# Redesigning a minibinder for a DUF371 protein

The target is a DUF371 domain-containing protein from Methanomicrobiales.

Target sequence: MGIIRAEERVICYGHPNVRAEHKSTFEITCEENLSVKGTCIIGVSADKGAAGLSDIFRKTLCNDGAVLKTRLSVGNMTHTILSDGSGAFTLSHPTDLVWRRSTFVCPRTIGIYSDTVANKIPDGIISLLKDGAEMIVDLEVSFNPEVQSPSVLLPEGFFHTVEGCRCPSHKE

Starting binder sequence: GAEERKQRLLAFINAVYQEAKKYSPKLAENLKYFYYDIEGADPYDDIVMTLGEEHAEALRQAVKALQ

All structures and binding effects described here are computed, not measured.

## 1. Y17→K

For Y17→K, the model expects binding to fall sharply. Y17, in the binder's first helix, makes no steady contact with the target, yet with lysine there the complex cannot be placed with confidence. The contacts don't explain this, though the ring may help hold the binder's own helices together. The tyrosine stays.

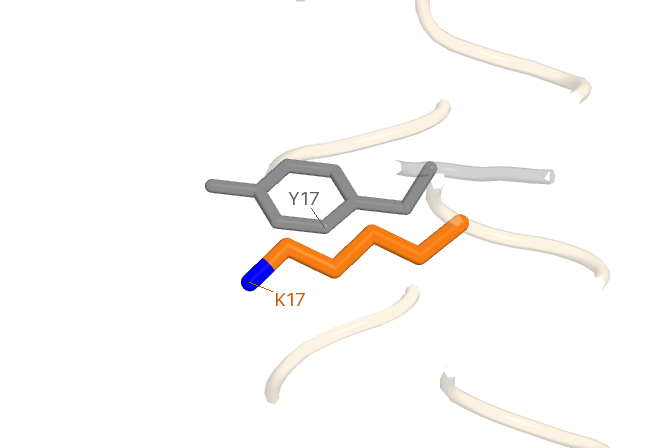
Y17→K, with the old side chain gray and the new one orange; target residues are blue in these close-ups, but none is near enough to appear here. Here and below, any dashes link polar atoms that lie close in one sampled model; some don't hold up in repeat predictions, and the text doesn't count them.

## 2. L51→K

Following L51→K, the target is predicted to be bound far better than by the starting design. The leucine, in the binder's third helix, has no lasting contact with the target, whereas the lysine lies against target F104. Its long, flexible chain probably reaches the ring while leaving the charged tip in water.

The binder also repositions. Its H55 gains a hydrogen bond to target T103, its Y36 meets target S24 and its K26 meets target P155, while its H55 and L59 let go of target F158. K51 is carried forward in what is now the best design so far.

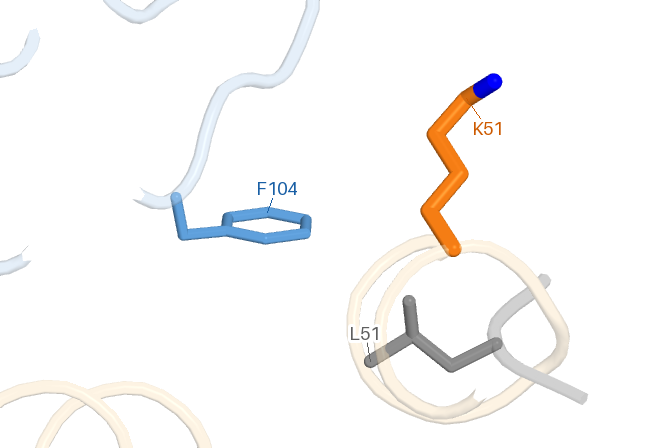
L51→K beside target F104.

## 3. F34→Y

Next is F34→Y, and the predicted outcome is a large loss of affinity. Either ring, projecting from the binder's second helix, rests on target F104. With tyrosine, however, the binder shifts, its H55 loses the hydrogen bond to target T103, and its K26 and A62 leave target P155 and L154. The added hydroxyl may be hard to accommodate in a snug, nonpolar contact. F34 is retained.

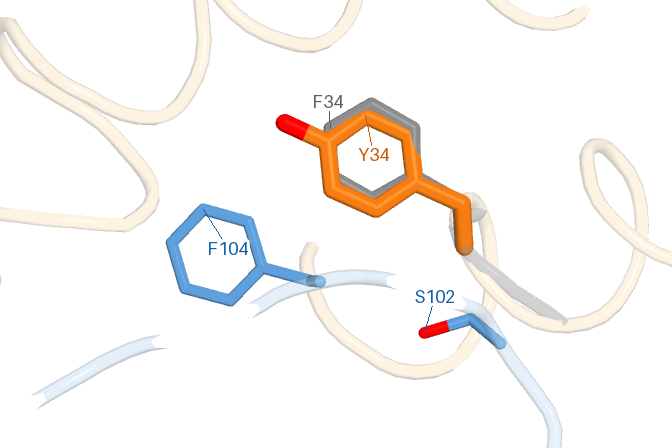
F34→Y with target S102 and F104.

## 4. H55→Y

For H55→Y, in the binder's third helix, the model expects a steep drop in binding. Tyrosine does what histidine does locally, hydrogen bonding to target T103 and lying against T103 and F104. But the binder moves, and again its K26 and A62 come away from target P155 and L154. I suspect the longer side chain can keep its own contacts only by displacing the rest. The histidine stays.

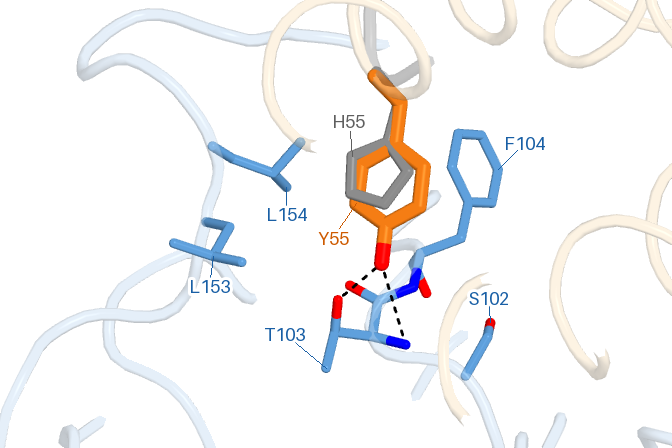
H55→Y among target S102, T103, F104, L153 and L154.

## 5. K51→V

After K51→V, predicted binding is far worse than for the best design so far. The short, branched valine does not hold on to target F104 as the lysine does. The binder settles differently, its H55 parting from target T103 and its K26 from target P155, and a new contact between binder L59 and P155 does not compensate. Hydrophobicity alone is evidently not what position 51 needs, and the lysine remains.

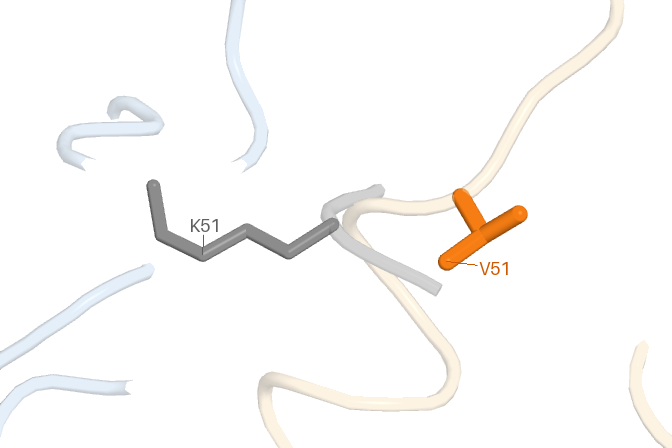
K51→V, with no target residue close enough to be drawn.

## 6. A62→S

With A62→S, the predicted outcome is a major loss of affinity. The alanine, late in the binder's third helix, touches target L154, while the serine variant has no reliable bound position. Serine is more polar and less favorable in a helix, and either property could matter, but the contacts do not say why so small a change costs so much. A62 is kept.

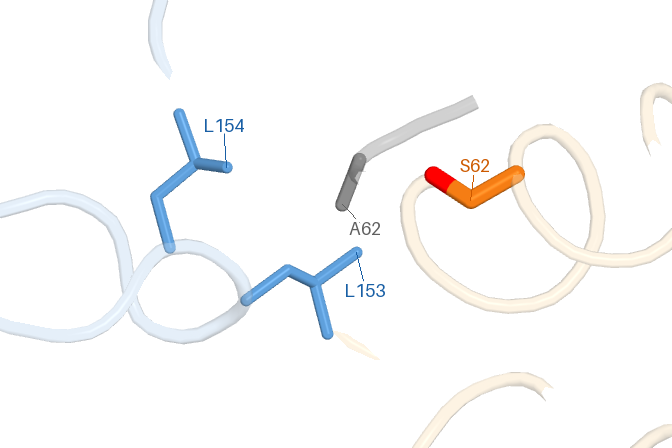
A62→S near target L153 and L154.

## 7. Y36→E

For Y36→E, the model expects binding to weaken greatly. This tyrosine in the binder's second helix covers target K23 and S24 and makes a backbone hydrogen bond with target H22. Glutamate keeps only the K23 contact, and farther off binder A62 loses target L154. An acid beside a lysine looks attractive, but no salt bridge appears, and the broad ring seems to be worth more. Y36 stays.

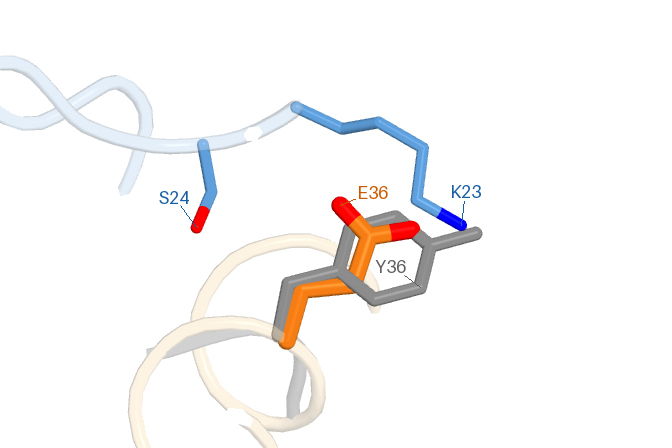
Y36→E next to target K23 and S24.

## 8. N30→D

Following N30→D, the target is predicted to be bound better than by the best design so far. Asparagine and aspartate, here in the binder's second helix, both sit against target T103 and hydrogen bond to its side chain and backbone. A carboxylate is a stronger acceptor than an amide, so the same bonds may simply be firmer.

Elsewhere, binder D37 and I38 close onto target F104 and binder V48 reaches target C106, while binder K26 and A62 give up target P155 and L154. The gain may therefore also reflect closer seating around F104. D30 joins K51 in the best design so far.

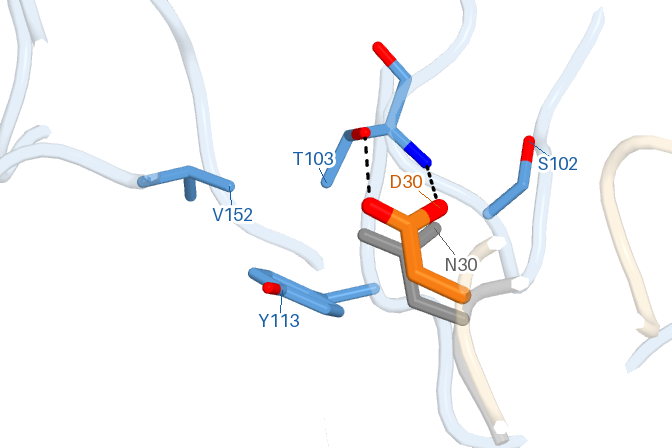
N30→D with target S102, T103, Y113 and V152.

## 9. A62→R

The change A62→R comes with a predicted outcome of essentially unchanged affinity. In the current design, binder A62 touches target L153, and arginine makes no steady contact in its place. That contact thus looks dispensable. Unlike the serine tried before D30 was introduced, arginine is comfortable in a helix, which may be why it is tolerated. With nothing gained, the alanine stays.

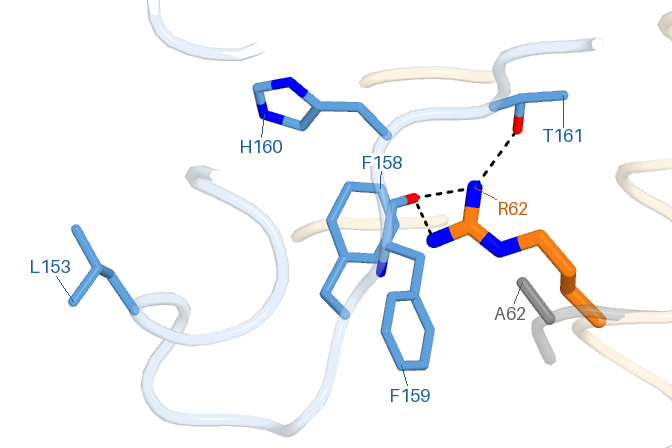
A62→R near target L153, F158, F159, H160 and T161.

## 10. Y36→R

For Y36→R, the model expects binding to fall a long way. Arginine keeps the contact with target S24 but loses target K23 and the backbone hydrogen bond with H22. As the binder shifts, its Y33 loses a backbone hydrogen bond with S24, and its D37 and V48 leave target F104 and C106, although its A58 picks up target F158. Since both charges fare badly here, the missing ring is a likelier cause than repulsion from K23 alone. The tyrosine is retained.

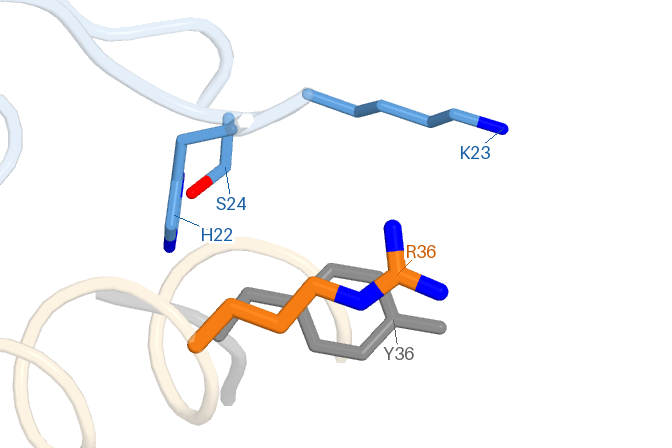
Y36→R beside target H22, K23 and S24.

## 11. D37→A

Once D37→A is made, predicted binding is much poorer than for the best design so far. From the binder's second helix, D37 forms a salt bridge with target R100, hydrogen bonds to target S24 and S102, and lies against R100 and F104. It thereby links separate stretches of the target chain. A methyl group can supply none of that side-chain polar chemistry, which plausibly explains why no dependable complex emerges. D37 stays.

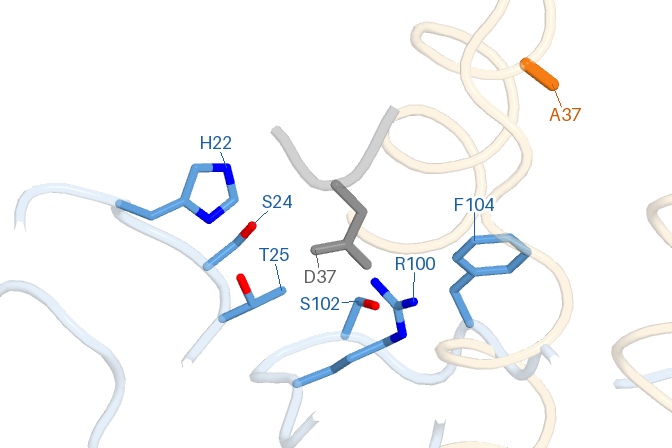
D37→A amid target H22, S24, T25, R100, S102 and F104.

## 12. F34→Y

F34→Y comes up again, now alongside D30, and the predicted outcome is a large loss of affinity. The tyrosine still meets target F104, but the binder moves and its D37, I38 and V48 all lose that ring. Seeing this in both backgrounds strengthens the inference that the hydroxyl disrupts the fit around F104. Phenylalanine is kept.

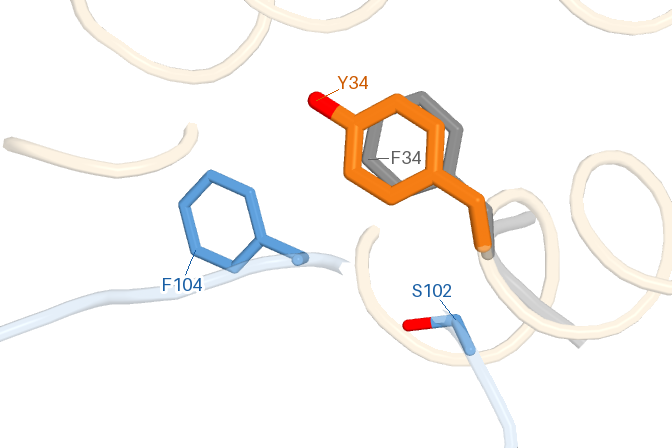
F34→Y against target S102 and F104.

## 13. K51→I

For K51→I, the model expects binding to drop sharply. The binder's lysine rests on target F104, whereas the isoleucine variant cannot be confidently positioned on the target. Leucine, valine and isoleucine have now all done far worse than lysine, suggesting that the site needs reach, a charged tip, or both. K51 remains.

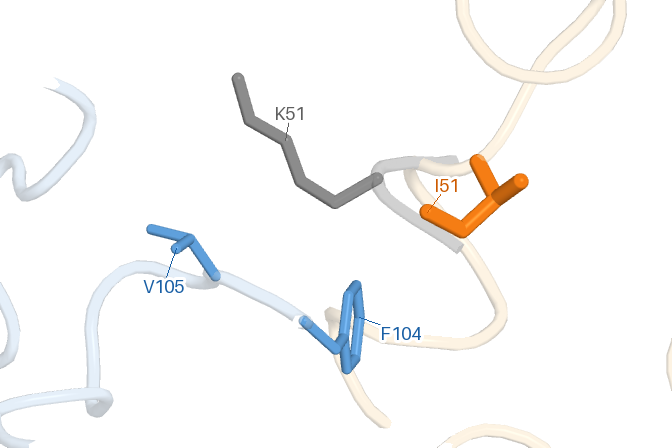
K51→I with target F104 and V105.

## 14. Y33→G

Following Y33→G, the target is predicted to be bound far less well than by the best design so far. The tyrosine, in the binder's second helix, spreads over target S24, R101 and S102 and has a backbone hydrogen bond with S24. Glycine only grazes these residues and may also loosen the helix.

In the altered arrangement, binder Y36 leaves target S24, binder D37 and I38 leave target F104, and binder K32 comes near the like charge of target R101. A new hydrogen bond from binder D45 to the backbone of target R166 does not offset this. Y33 stays.

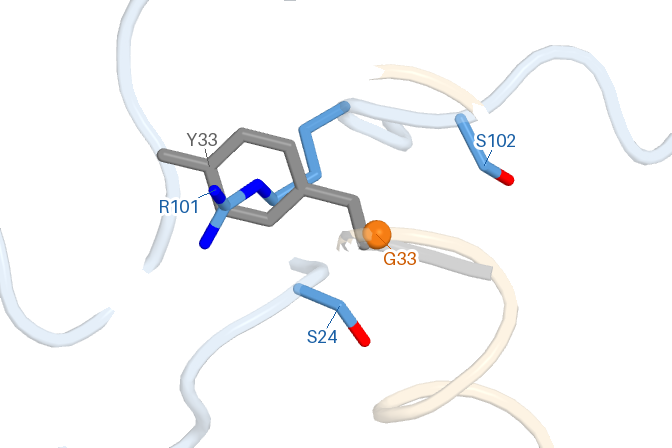
Y33→G over target S24, R101 and S102.

## 15. A62→M

For A62→M, the predicted outcome is no real change in affinity. Methionine gives up the alanine's contact with target L153 and finds no stable replacement. Like arginine, it is a long, helix-friendly residue that can presumably point away from the target. The binder keeps A62.

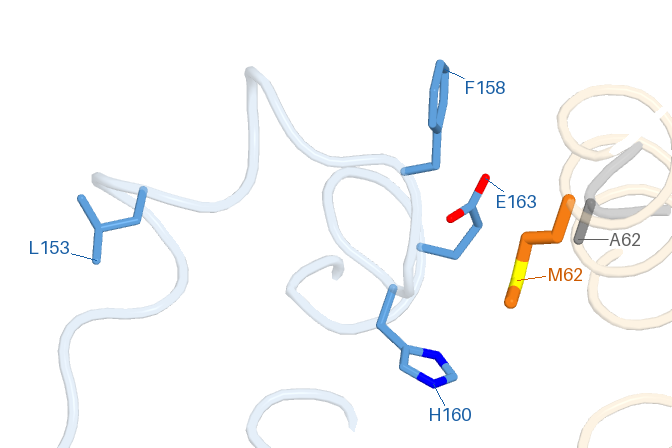
A62→M near target L153, F158, H160 and E163.

## 16. A58→L

With A58→L, the model expects a severe fall in binding. A58, one turn before position 62 in the binder's third helix, sits against target P155. With leucine there is no trustworthy bound arrangement, probably because a gap that suits a methyl group cannot take the larger side chain. The alanine stays.

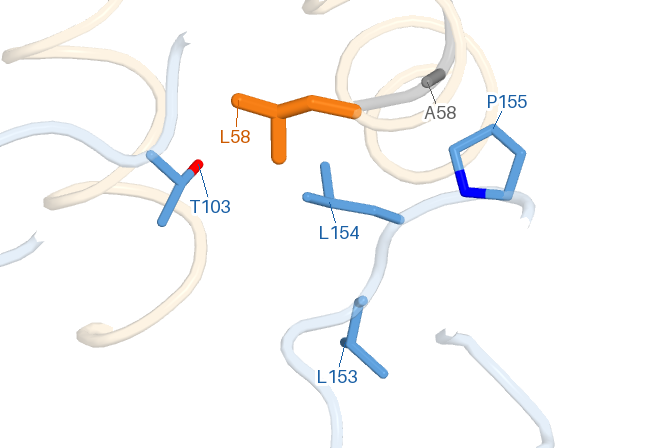
A58→L facing target T103, L153, L154 and P155.

## 17. L27→A

After L27→A, the target is predicted to be bound about as well as by the best design so far. The leucine, in the binder's second helix, only brushes target L153. Alanine contacts target F158 instead, and binder L59 and L66 gain target F158 and F159. These extra nonpolar contacts bring no clear benefit, suggesting that this edge contributes little. L27 is retained.

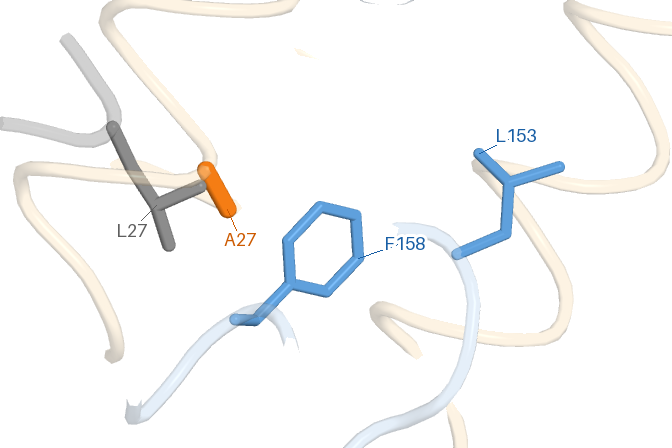
L27→A with target L153 and F158.

## 18. K51→R

Then comes K51→R, for which the predicted outcome is similar affinity. Arginine lies against target F104 just as the binder's lysine does. Both offer a long chain ending in a positive charge, which the less favorable aliphatic residues lack, although these variants cannot separate length from charge. The lysine stays.

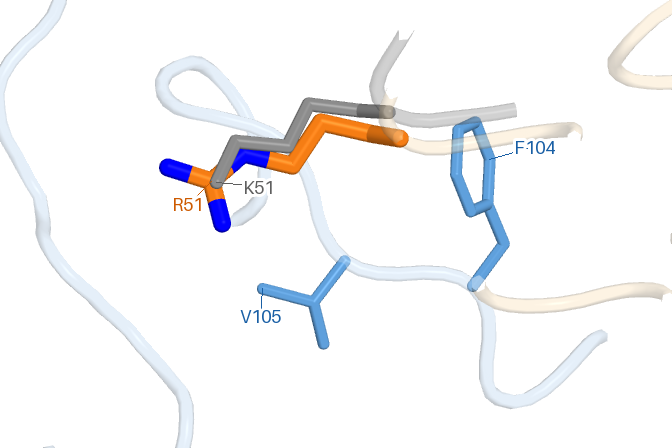
K51→R beside target F104 and V105.

## 19. V48→I

For V48→I, the model expects binding to hold. Either residue, in the binder's third helix, contacts target F104 and C106. There appears to be room for the extra carbon but no reward for it, so the valine is kept.

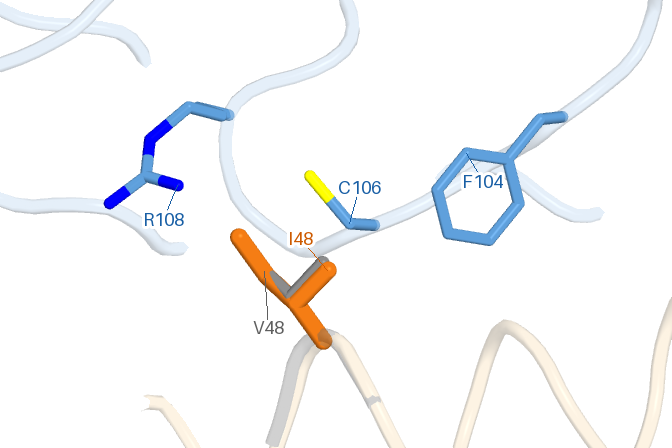
V48→I with target F104, C106 and R108.

## The best design and what the target wants

The best design overall is variant 8, carrying L51→K and N30→D. It is predicted to bind far better than the starting design, with a confidently modelled interface.

Final binder sequence: GAEERKQRLLAFINAVYQEAKKYSPKLAEDLKYFYYDIEGADPYDDIVMTKGEEHAEALRQAVKALQ

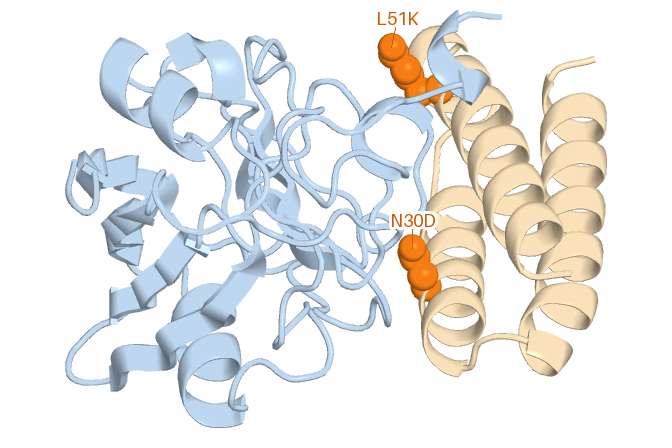
The final complex, with the target pale blue, the binder pale orange and the side chains that differ from the start as orange spheres.

The predictions favor a binder that encloses target F104, here with F34, D37, I38, V48, K51 and H55. They prefer phenylalanine at binder position 34, histidine at 55, a long basic side chain at 51, and valine or isoleucine at 48. Around this center they favor aspartate at binder position 30 for target T103, aspartate at 37 for target R100, S24 and S102, and tyrosines at 33 and 36 to cover target K23, S24, R101 and S102. Binder D45 also forms a salt bridge with target R108, and binder I47 touches target P107, though neither was varied.

Binder position 58 seems best kept small against target P155, while 27 and 62 are more forgiving. The predictions argue against tyrosine at binder positions 34 and 55, branched aliphatic residues at 51, charges at 36, serine at 62, and stripping back the side chains at 33 or 37. They also favor keeping binder Y17, even though it makes no steady contact with the target.